# Mutating a minibinder against a Flavobacterium IPExxxVDY family protein

Target, an IPExxxVDY family protein from Flavobacterium (possibly one domain of it): MAVHKLHLEEFDEIDYQLIAIHSTLEDYRLAYYINQNLPINLKKGNCNIQISNKEGETQFTRFVFEDSKDISWNLVQNQNDVFVPSQNSNQGLFAESNNKFSTKIYLIPEFKKVDYFLKIENGEVKIDVAKITNSIKKIDRVSTVYAVEVEKIKSKNNLIF

Starting minibinder: MSRAEMLRIIAERLREIVEFLEELLEEAERNGDEEAVKIIFEGLMYAKTGADIAEEELEKELQ

Predicted starting complex, target first:
Amino acid sequence: MAVHKLHLEEFDEIDYQLIAIHSTLEDYRLAYYINQNLPINLKKGNCNIQISNKEGETQFTRFVFEDSKDISWNLVQNQNDVFVPSQNSNQGLFAESNNKFSTKIYLIPEFKKVDYFLKIENGEVKIDVAKITNSIKKIDRVSTVYAVEVEKIKSKNNLIF
Amino acid sequence: MSRAEMLRIIAERLREIVEFLEELLEEAERNGDEEAVKIIFEGLMYAKTGADIAEEELEKELQ
């Protein structure tokens, strides 16, 4: 009889696949072309992902699809701008508007060069990640596509949506 | 009219809308009208979803 050393957190940690996508495409174009290359139909989600920090709040657009096997697909932007709350009283106009207090907030800061993530919540259903990445790679203006080792991500809480 | 006939009509009309939106997309692209392009892509996603649903329900009805 073998007693396996199981960690409870390993059972609870990961029930999805994460694919990083480098692309200059706008989100609605990328979503549509993904739909042309995979048997899914992403559409703009009703709720954005909201992230807050000391710099401010921002939202990340997502495109969503729920398939018939209860697999959930989410295409999300990895970065967006946040603007510092300003005292834009009537006098701020002449400050050259260099209040360029926009800063970038990343969904997953460890991957600042990634433009999009495709999160696939497949549970115990087996999916062919290599086939998915190869299909996305065929899209013009998609330069790099790869599966991410989610266990190594420090910012996993930002992927709960 | 039967439910199957109604579902068939819904699917057909939505597929016709998809084709029409694809034609408009080509025109919007030629015009460089990116706001129209964005709206059309979003419309296509909804129209295709509706057509798929109607077709799936039709298949169940015909079993």
């Amino acid at each position: 009889m073998a007693v396996h050393k199981l960690h409870l957190e390993e059972f609870d940690e990961i029930d999805y696949q994460l694919i990083a996508i480098h692309s200059t495409l706008e989100d609605y174009r990328l979503a549509y072309y993904i739909n042309q290359n995979l048997p899914i139909n992403l559409k703009k989600g009703n709720c954005n992902i909201q992230i807050s920090n000391k710099e401010g709040e921002t939202q990340f657009t997502r495109f969503v699809f729920e398939d018939s096997k209860d697999i959930s697909w989410n295409l999300v932007q990895n970065q967006n701008d946040v603007f510092v709350p300003s005292q834009n009283s009537n006098q701020g106009l002449f400050a050259e508007s260099n209040n360029k207090f926009s800063t970038k907030i990343y969904l997953i800061p460890e991957f600042k060069k990634v433009d999009y993530f495709l999160k696939i919540e497949n549970g115990e259903v087996k999916i062919d990640v290599a086939k998915i990445t190869n299909s996305i790679k065929k899209i013009d203006r998609v330069s790099t596509v790869y599966a991410v080792e989610v266990e190594k991500i420090k910012s996993k809480n930002n992927l709960i949506f | 009219m039967s439910r199957a006939e109604m579902l068939r009509i819904i699917a057909e009309r939505l597929r016709e809308i998809v084709e029409f939106l694809e034609e408009l997309l080509e025109e919007a692209e030629r015009n460089g009208d990116e706001e129209a392009v964005k709206i059309i892509f979003e419309g296509l996603m909804y129209a295709k979803t509706g057509a798929d649903i109607a077709e799936e329900e039709l298949e169940k009805e015909l079993q």

Every structure and binding outcome here is computed, not measured.

## The middle of helix 2

Carrying E29->Y/E42->Y/M45->Y, the first candidate is predicted to attach less firmly than its parent, the starting design. In the parent, binder E29 on helix 1 forms a salt bridge with target R29. On helix 2, E42 grazes target K44, and M45 nestles among target A31, Y32, K43 and F63. The tyrosines remove negative charge and add bulk, but the candidate has no reliable pose to show which change matters.

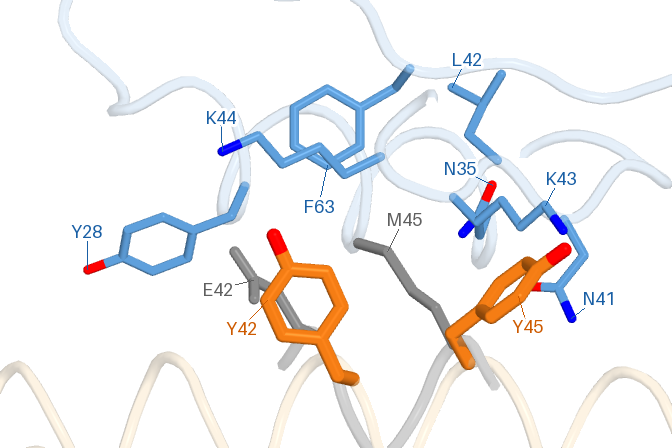
Binder M45->Y and E42->Y near target Y28, K43, K44 and F63, with old side chains gray, new ones orange and target residues blue. The close-ups each come from a single predicted structure, whose polar contacts are dashed; only those that persist from model to model count as bonds in the text.

With V37->W/F41->Q/M45->H in place, the binder is expected to underperform the parent. Binder V37 only brushes the target, but F41 lies against target Y28, R29, Y32 and Y33. Making both F41 and M45 more polar plausibly weakens a hydrophobic center, though the model cannot place this candidate with confidence. The starting design remains the parent.

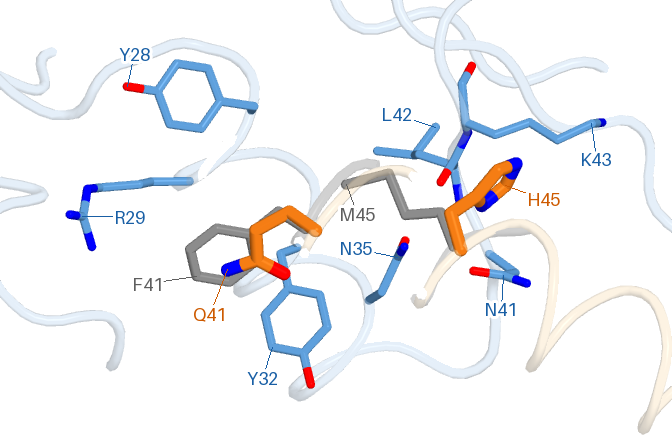
Binder M45->H and F41->Q, laid onto the parent's pose, near target Y28, R29, Y32 and K43.

Per the model, binding after L44->I/K48->Q moves sharply upward. Binder I44 rests on target Y32, as the leucine did. Q48 gives up the lysine's hydrogen bond to that tyrosine and lightly touches target Q36 and N41, while binder E42 gains a salt bridge with target K44. Shedding a positive charge may suit a surface bearing arginine and lysines, but the two mutations cannot be credited separately. This candidate becomes the parent.

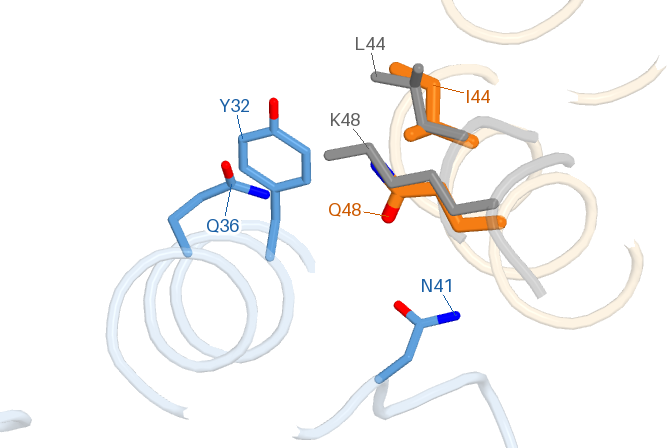
Binder K48->Q and L44->I beside target Y32, Q36 and N41.

Here is the takeaway for E42->D/I44->M: predicted binding deteriorates greatly. Aspartate keeps the charge of binder E42 but may be too short to reach target K44, and methionine replaces a compact, branched contact on target Y32 with a flexible one. With no dependable pose, both explanations remain inferences.

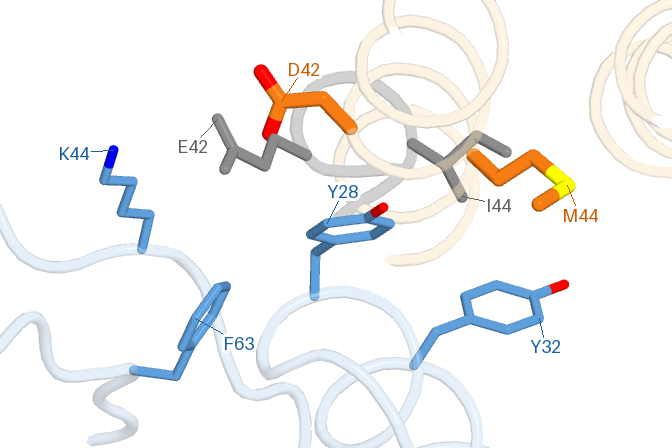
Binder E42->D and I44->M near target Y32, K44 and F63.

## The charged edge and the aromatic patch

For E34->R, the predicted binding outlook is neutral. Binder E34, on helix 2, hydrogen-bonds to target Y28 and pairs with target R29, but also sits near the like charge of target E26. Arginine only skims E26 and Y28, so the lost attraction and the relieved repulsion may cancel. The parent keeps E34.

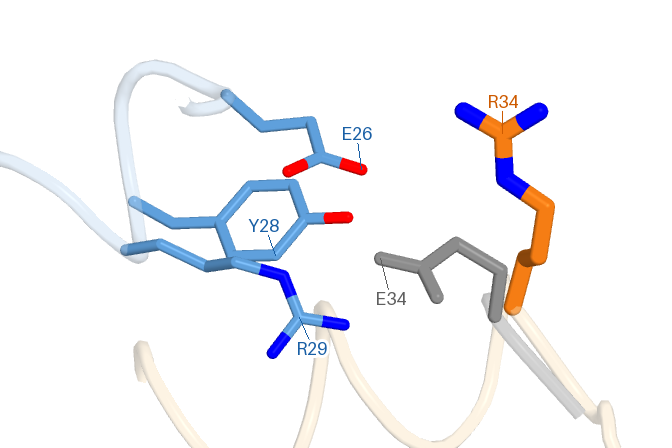
Binder E34->R beside target E26, Y28 and R29.

Carrying F41->N/I44->L/T49->S, the binder is predicted to attach far less firmly, and its position becomes uncertain. Asparagine cannot supply the broad ring that binder F41 lays against target Y28, R29 and Y32. Position 44 returns to leucine, and serine drops the methyl group of T49, which lies against target K43 and hydrogen-bonds to target N41. The ring is a plausible main loss, but it is not tested alone.

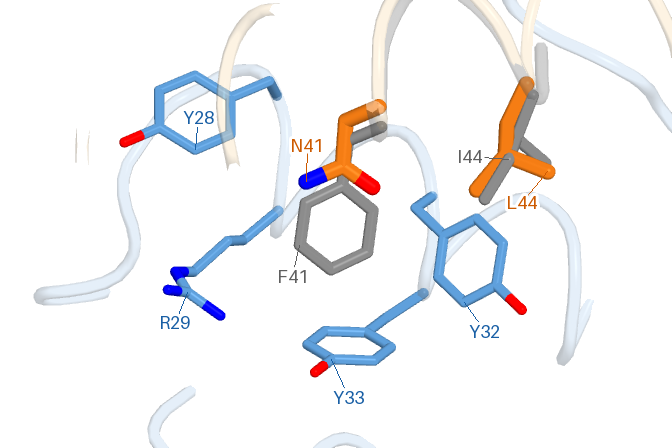
Binder F41->N and I44->L, laid onto the parent's pose, near target Y28, R29, Y32 and Y33.

With M45->L in place, the modelled binder underperforms the parent. Leucine still meets target A31, Y32, K43 and F63, but loses the methionine's contacts with target Y28 and L42 and its backbone hydrogen bond to target N41. That asparagine now bonds with binder D52 instead of T49. Hydrophobicity alone seems insufficient: this site appears to suit a long, unbranched side chain.

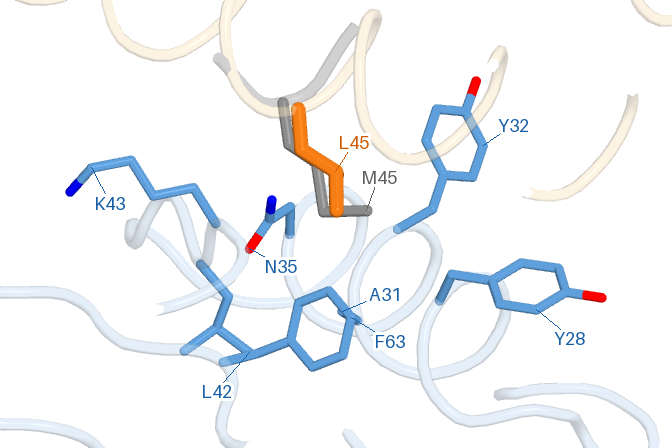
Binder M45->L among target Y28, A31, Y32, L42, K43 and F63.

Per the model, binding after I9->A/E42->N moves steeply downward, leaving no trustworthy pose. Binder I9, on helix 1, has no lasting target contact, so shrinking it could act through the binder's own fold. Asparagine at binder position 42 cannot form the salt bridge with target K44. Either change could contribute.

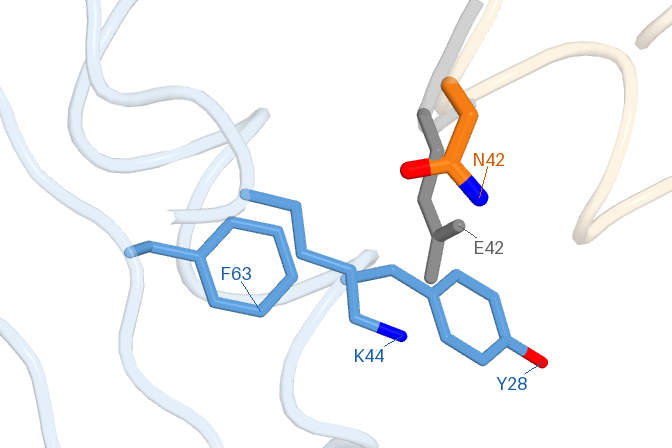
Binder E42->N near target Y28, K44 and F63.

The takeaway for E29->K/F41->I is that computed binding deteriorates greatly. Lysine puts a positive charge where binder E29 paired with target R29. Isoleucine keeps position 41 hydrophobic but lacks a flat face for target Y28 and Y32. The model settles on no clear arrangement, so the two effects cannot be told apart.

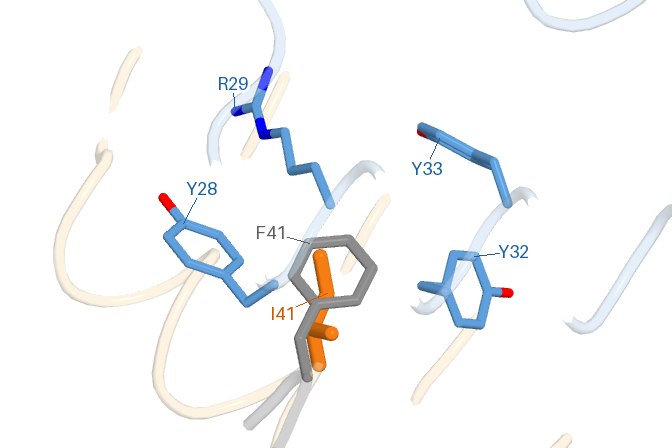
Binder F41->I near target Y28, R29, Y32 and Y33.

For E34->Q/F41->H/Y46->W, the predicted outlook is strongly negative, again without a reliable pose. Glutamine removes the charge of binder E34, and histidine offers a smaller, more polar ring than F41. Tryptophan enlarges binder Y46, which lies against target K43 and K44 and hydrogen-bonds to the K44 backbone. Aromatic character at positions 41 and 46 is not enough to sustain this combination.

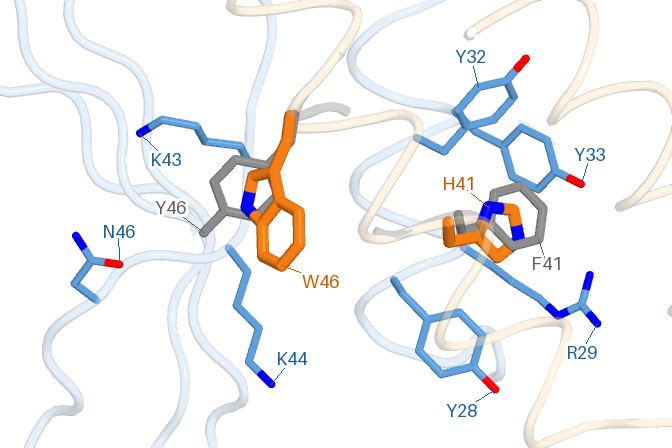
Binder F41->H and Y46->W, laid onto the parent's pose, near target Y28, Y32, K43 and K44.

Carrying E34->R/F41->P, the binder is expected to attach much less firmly and cannot be placed with confidence. Since E34->R alone is neutral, suspicion falls on the proline. It removes the ring that covers target Y28, R29 and Y32, and it cannot donate the backbone hydrogen bond that a helix needs.

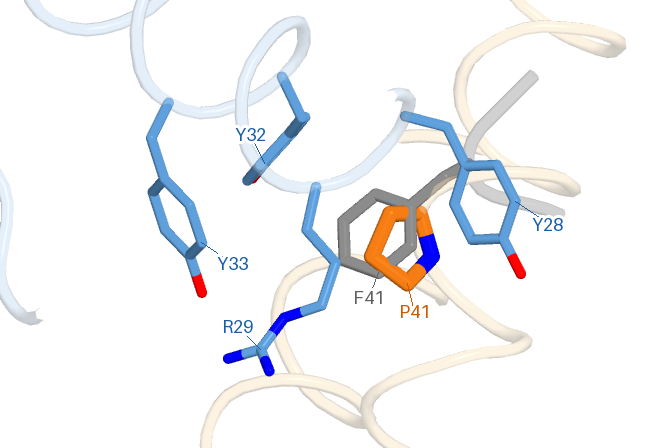
Binder F41->P near target Y28, R29, Y32 and Y33.

With I44->Y/M45->L in place, the binder is predicted to fall far short of the parent. M45->L is already unfavorable alone, and a bulky tyrosine at binder position 44 may add crowding against target Y32. No credible pose is available to confirm this.

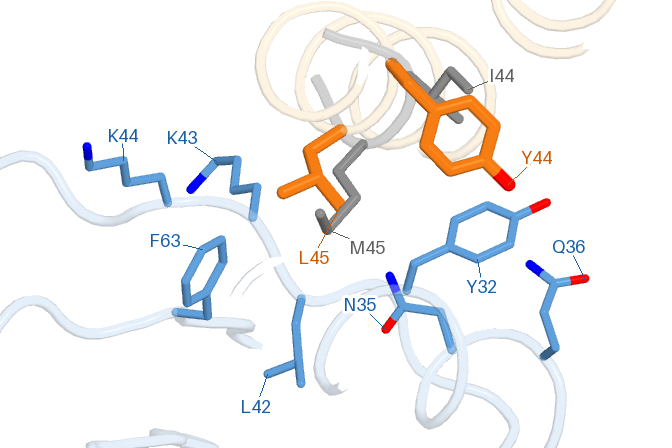
Binder M45->L and I44->Y, laid onto the parent's pose, near target Y32, L42, K43 and F63.

## Along helix 2, from target Y28 to the K43 loop

Per the model, binding after K38->P moves sharply downward. Proline keeps the contact with target Y28 and removes a positive charge near target K44, yet binder E34, a turn away, loses its interactions with target E26, Y28 and R29. Because replacing E34 itself is tolerated, distortion of the helix is a likelier cause than those lost contacts alone.

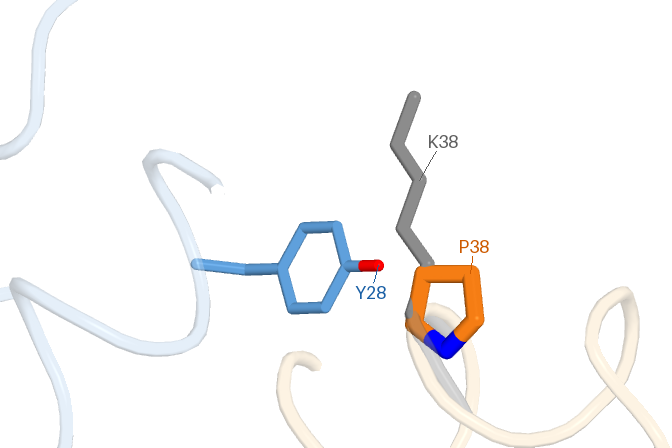
Binder K38->P beside target Y28.

Here is the takeaway for Y46->S: predicted binding improves. Binder S46 merely grazes target K43, giving up the tyrosine's packing on K43 and K44 and its hydrogen bond to the K44 backbone. The contacts do not explain the gain, though a small residue may sit more easily beside this loop. The serine is carried into the new parent.

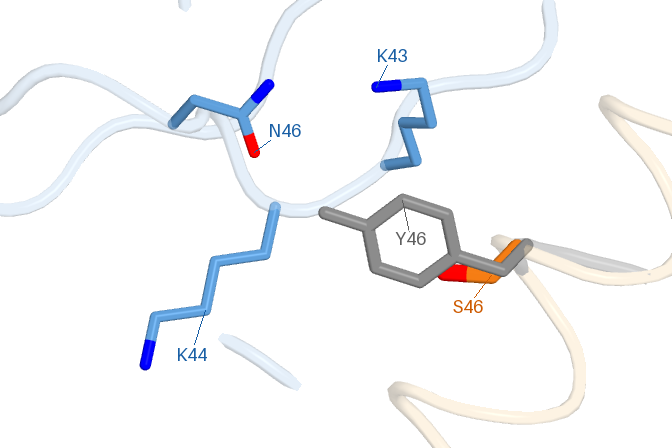
Binder Y46->S beside target K43, K44 and N46.

For E16->R/M45->L, the computed outlook is strongly negative. Binder position 16, on helix 1, has no steady contact with the target as either residue. L45 again loses touch with target Y28 and L42, and binder T49 again loses its hydrogen bond to target N41. This echoes the single leucine mutation, although the arginine may add a cost of its own.

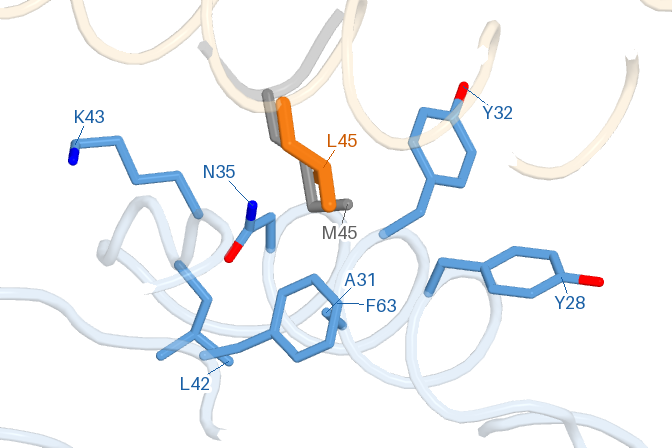
Binder M45->L among target Y28, A31, Y32, L42, K43 and F63.

Carrying E34->Q/Q48->S/T49->Y, the binder is predicted to attach less firmly. Binder Q34 keeps only a hydrogen bond to target R29, and S48 brushes target N41 much as Q48 does. Y49 lies against target K43 and reaches F65, but loses the threonine's hydrogen bond to N41. The added aromatic contact apparently does not offset the other changes.

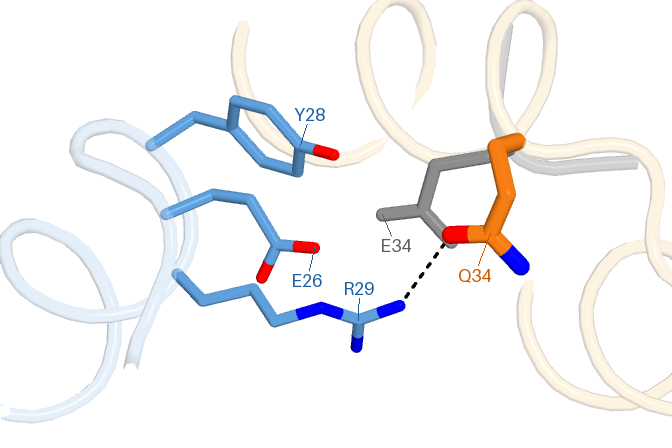
Binder E34->Q beside target E26, Y28 and R29.

With T49->Q in place, the modelled binder underperforms the parent. Glutamine hydrogen-bonds to the backbones of target N41 and V64 and lies against N41 and K43. These richer contacts do not account for the decline, though fixing a long polar side chain in place may cost more than it returns. The parent keeps T49.

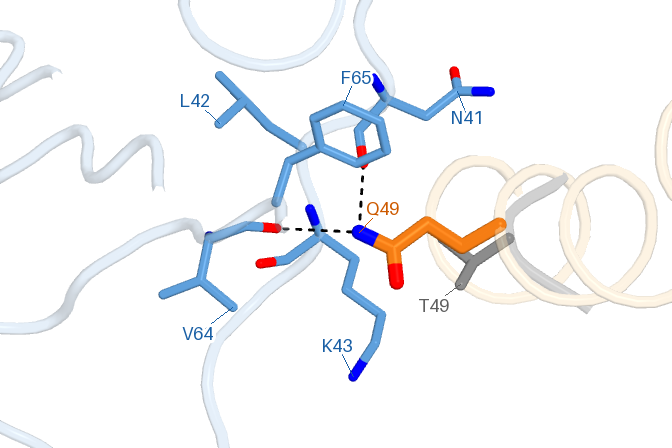
Binder T49->Q near target N41, K43 and V64.

## Helix 1 and the rim of the interface

Per the model, binding after E22->L/E23->K moves upward. On helix 1, binder L22 trades the glutamate's hydrogen bond to target Y32 for a glancing touch, while position 23 stays clear of the target. The contacts offer no clear reason for the gain. Both mutations pass into the new parent.

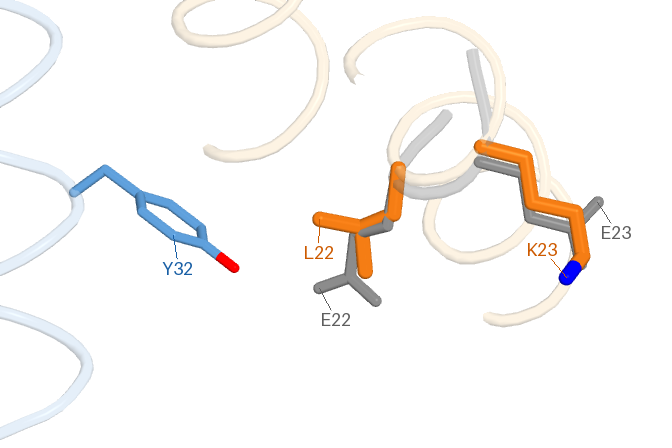
Binder E22->L and E23->K near target Y32.

The takeaway for I39->E/T49->A/D52->G is that predicted binding improves. Binder position 39 makes no lasting target contact before or after, and A49 keeps the packing on target K43. In this parent, binder D52 supplies the hydrogen bond to target N41, and glycine gives it up. Smaller side chains may let helix 2 settle against the loop, but no single mutation can claim the gain. All three are kept.

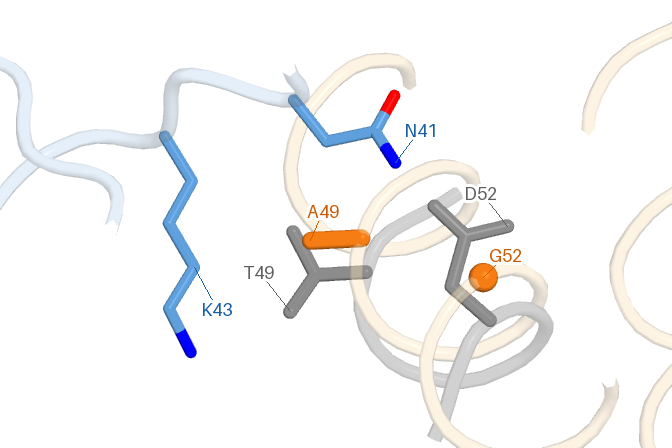
Binder T49->A and D52->G beside target N41 and K43.

## What this target wants

That last candidate is the best overall. It carries E22->L/E23->K/I39->E/L44->I/Y46->S/K48->Q/T49->A/D52->G, has a confidently modelled interface, and is predicted to bind far better than the starting design.

Final minibinder: MSRAEMLRIIAERLREIVEFLLKLLEEAERNGDEEAVKEIFEGIMSAQAGAGIAEEELEKELQ

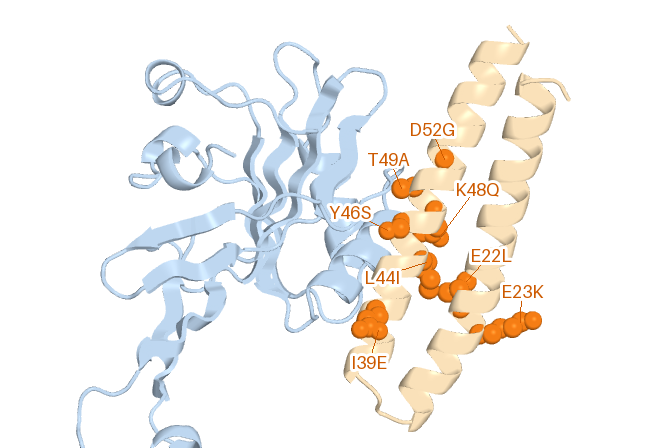
The final complex, with the target pale blue, the binder pale orange and side chains that differ from the start as orange spheres.

The predictions favor a hydrophobic center on an unbroken helix 2. Binder F41 presents an aromatic face to target Y28, R29 and Y32, and compact I44 rests on Y32. Long, flexible M45 reaches target Y28, A31, Y32, L42, K43 and F63, a spread that leucine fails to match. Every candidate replacing F41 fares worse, although each also carries other mutations.

Around that center, the favored designs keep binder E29 paired with target R29 and binder E42 paired with target K44, though neither pairing is tested alone. Binder K38 lies against target Y28, while the neighboring E34 tolerates replacement by arginine.

Beside the target loop from N41 to K44, the predictions lean toward small or uncharged residues, as in binder S46, Q48, A49 and G52. They disfavor proline within helix 2, bulkier residues at binder positions 44 and 49, and polar replacements in the center. Extra hydrogen bonds at the rim do not by themselves bring better predicted binding.